# Mutating a minibinder against a Lachnospiraceae peptidoglycan endopeptidase

The target is a peptidoglycan endopeptidase from Lachnospiraceae, a type of enzyme that cuts peptide links in bacterial cell walls.

Target sequence: MHSHGKRKQQPLQKLRQQKQPPGKQRIQSQLPAGQAVVDFACQFIGNPYVWGGTSLTNGADCSGFVQAVYANFGISMPRTSSQMRSAGVEVSFEQAIPGDVFCYEGHVGIYIGDGQIVNAIDETHGIGISSATYTNIITIRRLV

Starting minibinder, 63 residues: MSFEQRARQRVIQMFKDEGFEIDLPPQWRKSETGPWELRIRVERDGEVFDVYFSEEELRELLQ

The predicted pose of the binder on its target:
């Protein structure tokens, strides 16, 4: 029996069934943490931008969005876009991967690959997709 | 450059010259009771400030 879940059935025989091919379990458990961040963040596309907000559903500003997304994964980010420029470790654009935080003058977004970020854009557009190079990148930060 | 672009650049530079960091860039908004205004959020020494500029104040700054 595993606490894990269920099993009130004859433990030993079910344990042998529960010894699924290690490769499949390892493959599932090896999903990149950054892609999990992206998948979560993108669920909120279309939700509102709110100046000063930190709510993924009721409205967030650029850094409030990033902070709330990463908080879902137990990672505490600073509140402001300027403070995020020193979070985690810096990576180059050539080395950027999904989940990396792109920092600009007064703005931040989460890289989703292919030169794009998911971000809380402004009150007109809400949370959506923008080009990662829509303006000059100050730094790119890796948190996971 | 347009008035709006010049106003944004001037306000950003004004705060950067005084040692602030820009947390949220200048964004135009319509006040509940009145005309459009430019809002910026800046940070210095761990304190965050929302600052508002009327169009009249911006035109004066750009003279």
């Amino acid at each position: 029996m595993h606490s894990h879940g269920k099993r009130k059935q004859q433990p030993l025989q079910k344990l042998r069934q529960q010894k699924q091919p290690p490769g499949k379990q390892r493959i599932q458990s090896q999903l990149p943490a950054g892609q999990a961040v992206v998948d979560f963040a993108c669920q909120f596309i279309g939700n509102p931008y709110v100046w000063g907000g930190t709510s993924l559903t009721n409205g967030a500003d650029c850094s409030g969005f990033v902070q709330a997304v990463y908080a879902n994964f137990g990672i505490s980010m600073p509140r402001t876009s300027s403070q995020m420029r020193s979070a985690g470790v810096e990576v180059s654009f050539e080395q950027a991967i999904p989940g990396d935080v792109f920092c600009y003058e007064g703005h931040v977004g989460i890289y989703i690959g292919d030169g794009q970020i998911v971000n809380a854009i402004d009150e007109t557009h809400g949370i959506g997709i923008s080009s990662a190079t829509y303006t000059n990148i100050i730094t790119i930060r890796r948190l996971v | 450059m347009s008035f709006e672009q010049r106003a944004r650049q001037r306000v950003i530079q004004m705060f950067k010259d005084e040692g602030f960091e820009i947390d949220l860039p200048p964004q135009w908004r319509k006040s509940e009771t009145g005309p459009w205004e430019l809002r910026i959020r800046v940070e210095r020494d761990g304190e965050v400030f929302d600052v508002y500029f009327s169009e009249e104040e911006l035109r004066e700054l750009l003279q």

The site consists mostly of target loops. It offers aromatic rings (Tyr49, Trp51), a polar stretch (Thr80 to Gln83) flanked by Arg79 and Arg85, and several acids (Asp61, Glu105, Asp122, Glu123). All structures and outcomes here are computed predictions, untested by experiment. Each step mutates the best design so far, called the incumbent.

## 1. D23E+R41E

Binder Asp23 touches target Thr80 and hydrogen-bonds to Ser81, while binder Arg41 lies against target Trp51, near Arg79. D23E+R41E is predicted to make binding far worse, and the starting design stays. No reliable pose emerges, so the contacts cannot show which mutation is responsible.

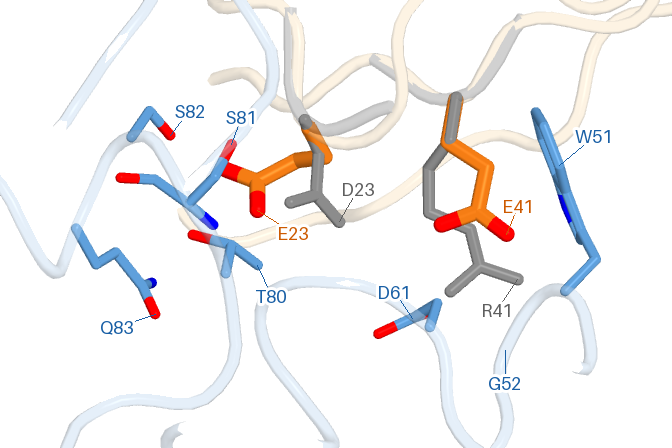
D23E+R41E overlaid on the earlier pose, with old side chains gray, new ones orange and target residues, including Trp51, Asp61 and Ser81, blue. Each close-up shows one of several predicted models, with close polar atoms joined by dashes; the text counts only contacts that most of the models share.

## 2. L24W+Q27R

Binder Leu24 rests on target Trp51 and Asp61; binder Gln27 touches the same tryptophan and hydrogen-bonds to target Tyr49. Following L24W+Q27R, the target is expected to be bound far more weakly than by the incumbent. The variant cannot be placed with confidence. Both replacements are larger and may crowd the aromatic patch.

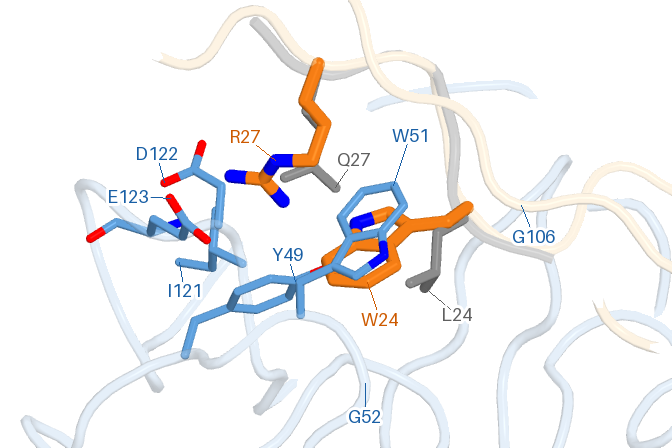
L24W+Q27R on the earlier pose, near target Tyr49, Trp51 and Asp122.

## 3. K16R+E43T

Binder Lys16 forms a salt bridge with target Glu105, and binder Glu43 hydrogen-bonds to target Thr80, Ser82 and Gln83. All told, the variant binds far more weakly in the prediction, and its placement is uncertain. Arginine keeps the positive charge, so the likelier cause is threonine, which is shorter than glutamate and lacks its carboxylate.

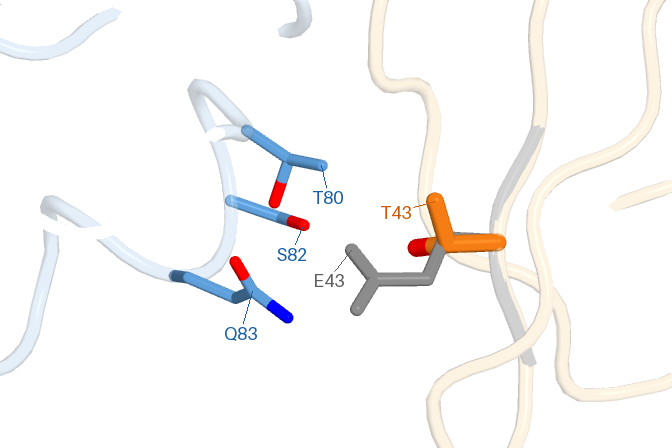
E43T on the earlier pose, with target Thr80, Ser82 and Gln83.

## 4. L24Q+R41E

Binder Leu24 and Arg41 both contact target Trp51, and the leucine also meets target Asp61. Variant L24Q+R41E is predicted to be strongly affinity-lowering. It has no dependable pose. Glutamine may weaken a nonpolar contact, and glutamate may be repelled by Asp61, but the two effects cannot be separated.

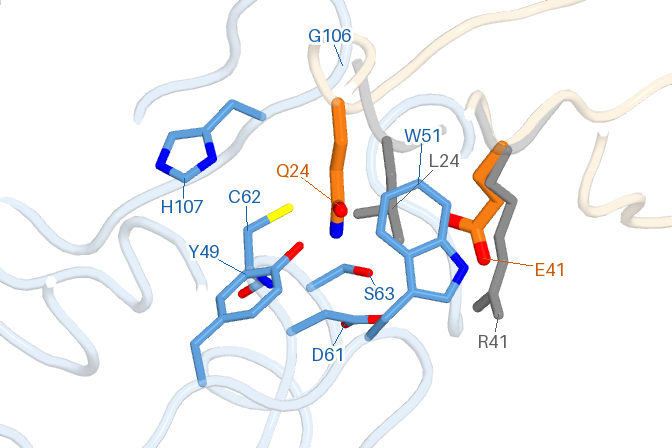
L24Q+R41E on the earlier pose, beside target Tyr49, Trp51 and Asp61.

## 5. P25L+F49Y

Binder Pro25 sits in a loop against target Gly106, whereas binder Phe49, in strand 4, has no persistent target contact. Together, the mutations improve the computed affinity, and the variant becomes the incumbent. The pose shifts, with Leu25 reaching target Glu105 as well as Gly106. The binder's new Tyr49 finds no steady partner, so leucine's broader packing is the plausible explanation, though it is not tested alone.

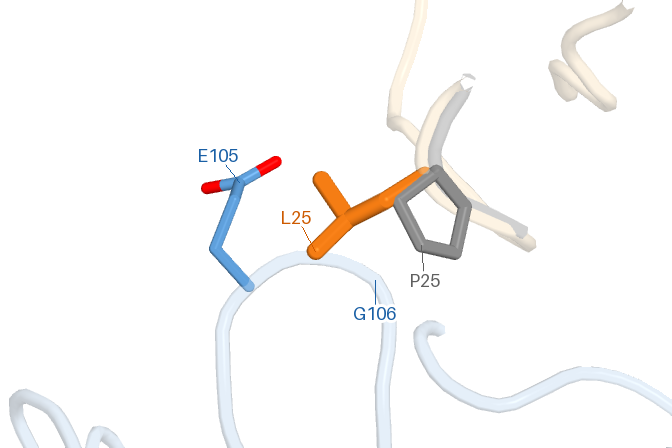
P25L with target Glu105 and Gly106, the old binder overlaid on the new pose.

## 6. R39I+I40V

Binder Arg39 leans on target Trp51 and pairs with Glu123, while binder Ile40 only grazes the tryptophan. Predicted binding for R39I+I40V is about flat, and the incumbent is retained. Ile39 keeps the Trp51 contact without the salt bridge, and Val40 remains marginal. That charge pair therefore appears dispensable.

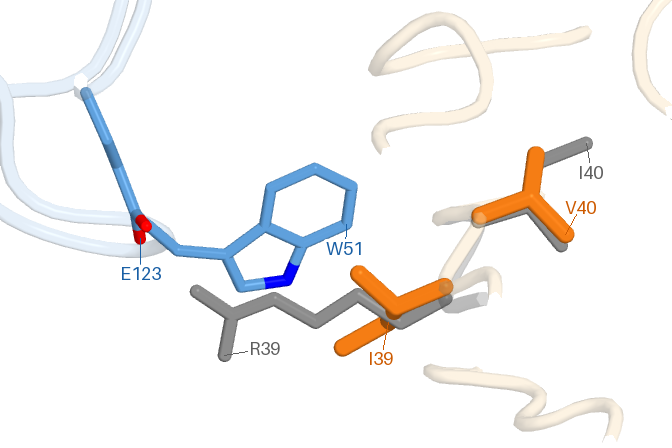
R39I+I40V with target Trp51 and Glu123.

## 7. R41E+Y49F

In the incumbent, binder Arg41 touches target Trp51 and now forms a salt bridge with Asp61, still close to Arg79. Binder Tyr49 has no lasting contact. R41E+Y49F makes modelled binding far worse, with no trustworthy pose. Phe49 is compatible with a defined pose in the starting design, so suspicion falls on placing an acid beside target Asp61.

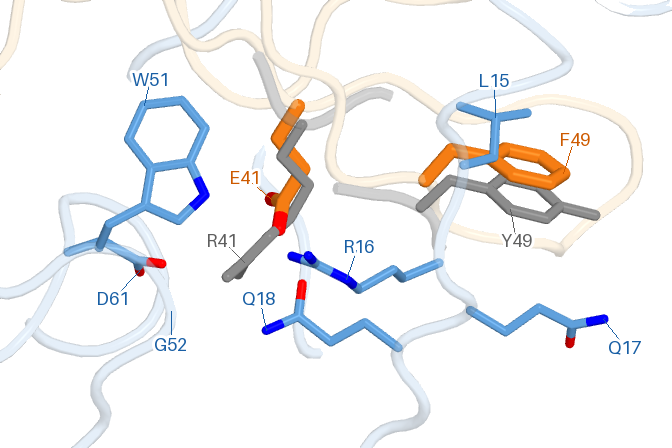
R41E+Y49F with target residues including Arg16, Trp51 and Asp61.

## 8. R44M+E47D

Binder Arg44 and Glu47, in strands 3 and 4, do not consistently touch the target. After R44M+E47D, binding is expected to be weaker than the incumbent's, and the pair is dropped. Neither new residue gains a steady partner, so the contacts leave the loss unexplained.

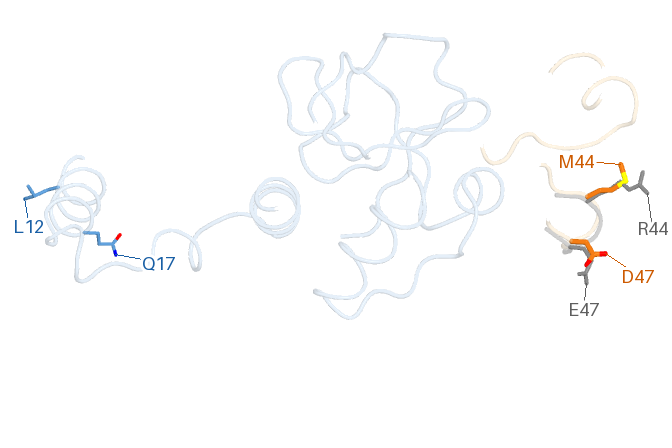
R44M+E47D with target Leu12 and Gln17.

## 9. L24Y+E47D

Binder Leu24 fits against target Trp51 and Asp61, while binder Glu47 has no regular partner. Overall, this variant is predicted to bind far more weakly, and no convincing pose is found. E47D still permits a pose in step 8, which suggests that the bulky, hydroxyl-bearing tyrosine fits poorly in leucine's place.

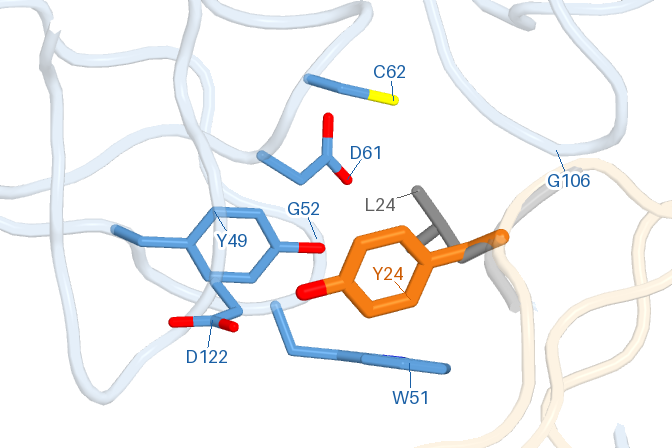
L24Y on the earlier pose, among target Tyr49, Trp51 and Asp61.

## 10. L25I+R44K

Binder Leu25 covers target Glu105 and Gly106; binder Arg44 makes no sustained contact. The prediction classes L25I+R44K as sharply affinity-lowering. Ile25 still touches Gly106 and gains a backbone hydrogen bond to it, but loses Glu105. Branching closer to the backbone may suit this loop less well, although R44K could also contribute.

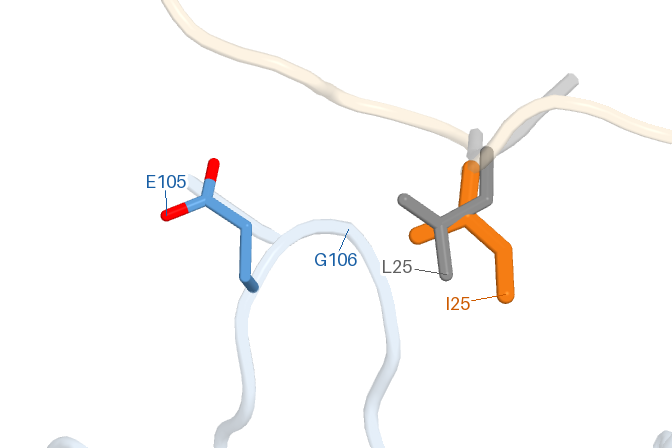
L25I beside target Glu105 and Gly106.

## 11. L25P+E47Q

This step restores proline in place of binder Leu25, which contacts target Glu105 and Gly106, and neutralizes binder Glu47, which lacks a stable contact. The computed affinity is severely compromised. Pro25 touches only Gly106, and Gln47 adds a hydrogen bond to target Gln17. The result is consistent with leucine supplying the gain in step 5.

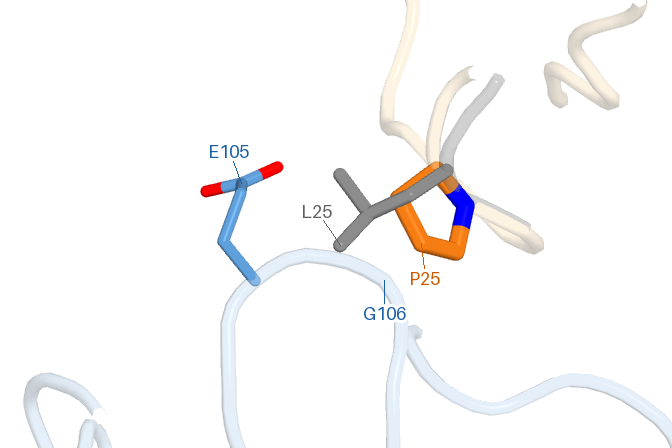
L25P beside target Glu105 and Gly106.

## 12. D50N+V51E

Binder Asp50 packs against and hydrogen-bonds to target Trp51, while binder Val51 has no steady partner. The predicted call for D50N+V51E is little change in binding, so neither is kept. Asn50 loses the packing but preserves the hydrogen bond, and binder Ile22 gains a backbone hydrogen bond to target Arg85. Position 50 seems not to need a charge.

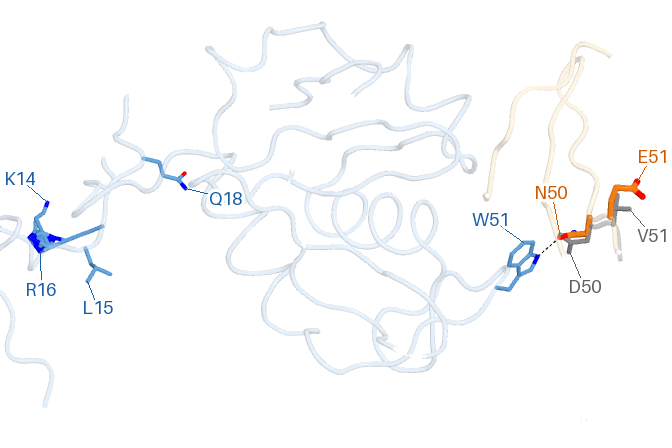
D50N+V51E with target residues including Lys14, Arg16 and Trp51.

## 13. K16R+Q63Y

Binder Lys16 pairs with target Glu105, and the binder's terminal Gln63 makes no lasting contact. K16R+Q63Y leaves predicted binding about the same, and the incumbent stands. The pose shifts, but Arg16 maintains the salt bridge and Tyr63 remains unengaged. Either positive residue appears acceptable, which further implicates E43T in step 3.

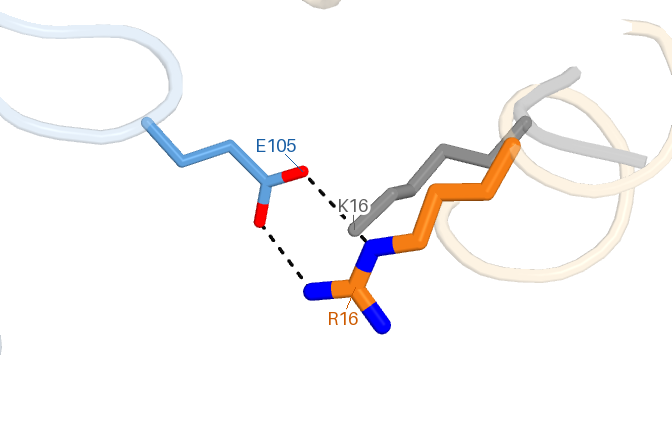
K16R with target Glu105.

## 14. E43Q+D50N

Both mutations turn acids into amides. Binder Glu43 hydrogen-bonds to target Thr80, Ser82 and Gln83, and binder Asp50 to target Trp51. Following E43Q+D50N, the target is expected to be held far more weakly than by the incumbent, and the pose is unreliable. Since D50N is tolerated in step 12, the polar stretch probably prefers a carboxylate at position 43, where both oxygens can accept hydrogen bonds.

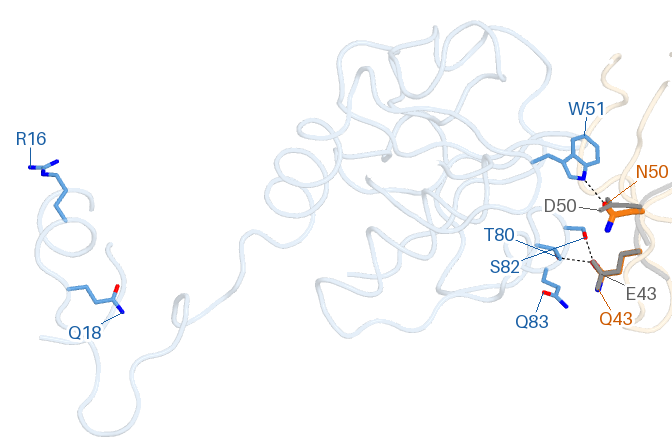
E43Q+D50N with target Trp51, Thr80, Ser82 and Gln83.

## 15. K16R+Q27I

Binder Lys16 bridges to target Glu105. Binder Gln27 lies against target Tyr49 and Trp51, hydrogen-bonding to the tyrosine. Taken together, the mutations give far weaker modelled binding and no settled placement. K16R is tolerated in step 13, so the probable cause is isoleucine, whose side chain cannot replace glutamine's hydrogen bond.

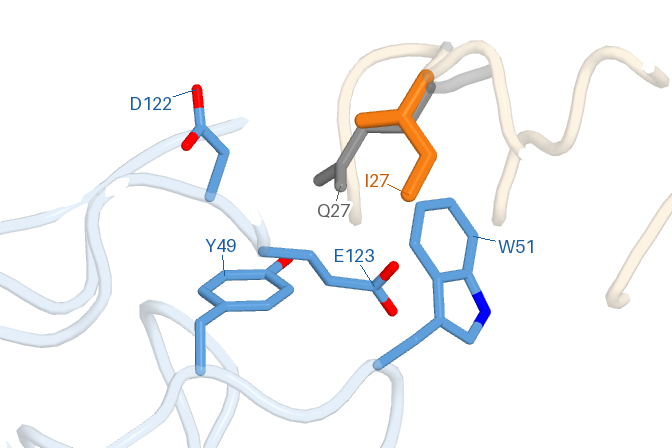
Q27I on the earlier pose, with target Tyr49, Trp51, Asp122 and Glu123.

## 16. E18P+L61Q

Binder Glu18 and Leu61 lie in helices 1 and 2, without persistent target contacts. Variant E18P+L61Q is predicted to be roughly affinity-preserving and is not carried forward. Neither replacement engages the target, but the pose shifts and binder Arg39 loses its salt bridge to target Glu123. As in step 6, that bridge appears to matter little.

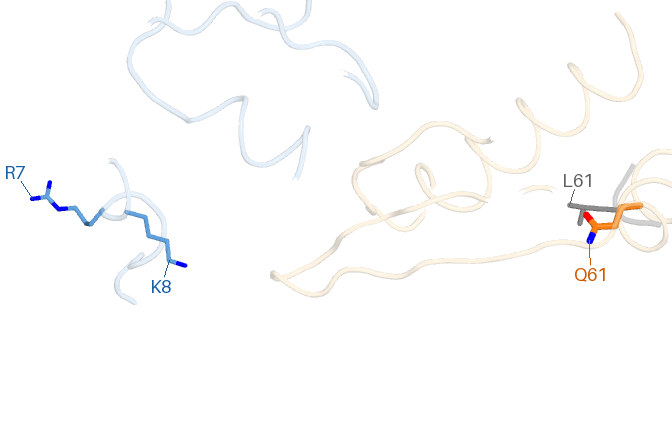
L61Q with target Arg7 and Lys8.

## 17. R41Q+V51Y

Binder Arg41 rests on target Trp51 and pairs with Asp61, but also sits near the positive Arg79. Binder Val51 has no regular contact. Introduced into the binder, R41Q+V51Y greatly improves predicted affinity, making this the new incumbent.

Gln41 keeps the Trp51 contact, and binder Tyr51 has no steady partner. As the pose shifts, binder Asp23 moves its side-chain hydrogen bonds from target Ser81 to Ser82, binder Gln27 reaches target Asp122, and binder Leu25 leaves target Glu105. A neutral residue at position 41 may avoid repulsion from both Arg79 and Asp61, which would also fit the losses with glutamate. A contribution from V51Y cannot be excluded.

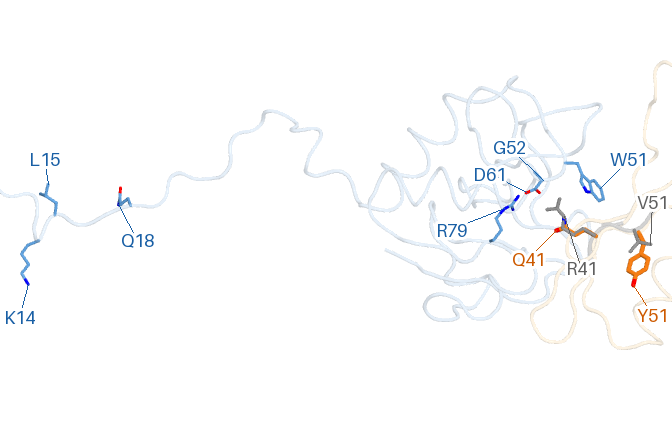
R41Q+V51Y with target residues including Trp51, Asp61 and Arg79.

## 18. D23E+L25W

Binder Asp23 touches target Thr80 and hydrogen-bonds to Ser82 and, through its own backbone, Ser81. Binder Leu25 rests on target Gly106. For D23E+L25W, predicted binding is sharply down, and the incumbent stays.

Glu23 makes new hydrogen bonds to target Ser63 and Ser81, while Trp25 meets target Glu105 and bonds backbone to backbone with Gly106. However, binder Gln27 loses a hydrogen bond to the backbone of target Glu123. The larger side chains may gain local contacts at the expense of the overall fit.

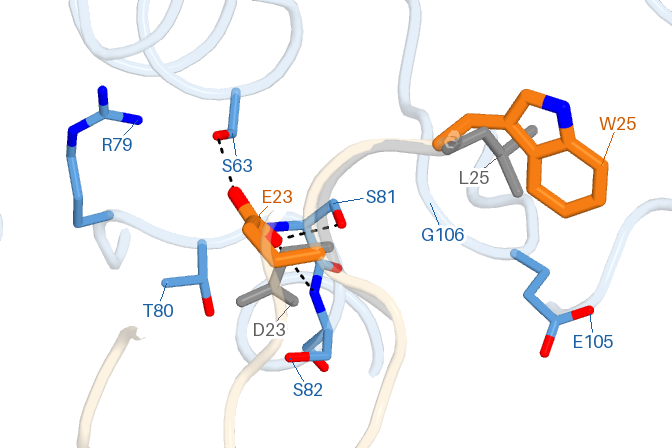
D23E+L25W with target Ser63, Ser81, Glu105 and Gly106, the old binder overlaid on the new pose.

## The best design and what the target favors

The best design carries P25L+F49Y from step 5 and R41Q+V51Y from step 17. It is predicted to bind far better than the start, with a confidently modelled interface.

Final sequence: MSFEQRARQRVIQMFKDEGFEIDLLPQWRKSETGPWELRIQVERDGEVYDYYFSEEELRELLQ

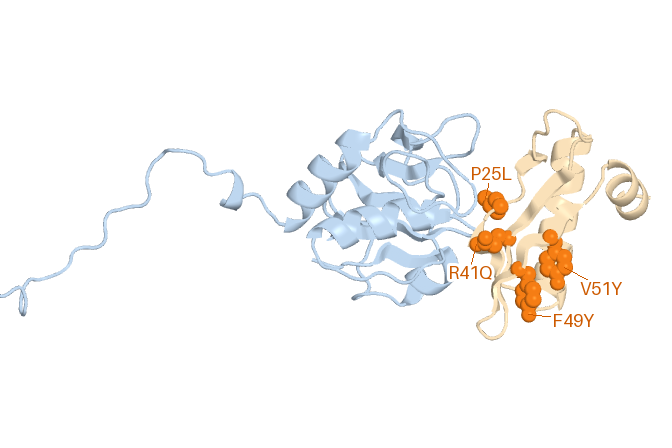
The final complex, with the target pale blue, the binder pale orange and side chains that differ from the start as orange spheres.

The predictions favor a binder that surrounds target Trp51, here with Leu24, Gln27, Arg39, Gln41 and Asp50. The preferred side chains are a medium aliphatic one at binder position 24, an amide that bonds to target Tyr49 at 27, and a neutral polar one at 41. Positions 39 and 50 seem able to lose their charges while still contacting the tryptophan.

Along target Thr80 to Gln83, they favor a short acid at binder position 23 and glutamate at 43, with binder Glu21 pairing with target Arg85. At target Glu105 and Gly106, the favored design offers a positive residue at 16 and aliphatic packing from Ile22 and Leu25.

The changes to avoid are glutamate at binder position 41 or 23, aromatic or polar replacements at 24, arginine or isoleucine at 27, loss of the carboxylate at 43, and proline, isoleucine or tryptophan at 25. Because the mutations come in pairs, each preference is an inference, and added hydrogen bonds alone do not ensure better predicted binding.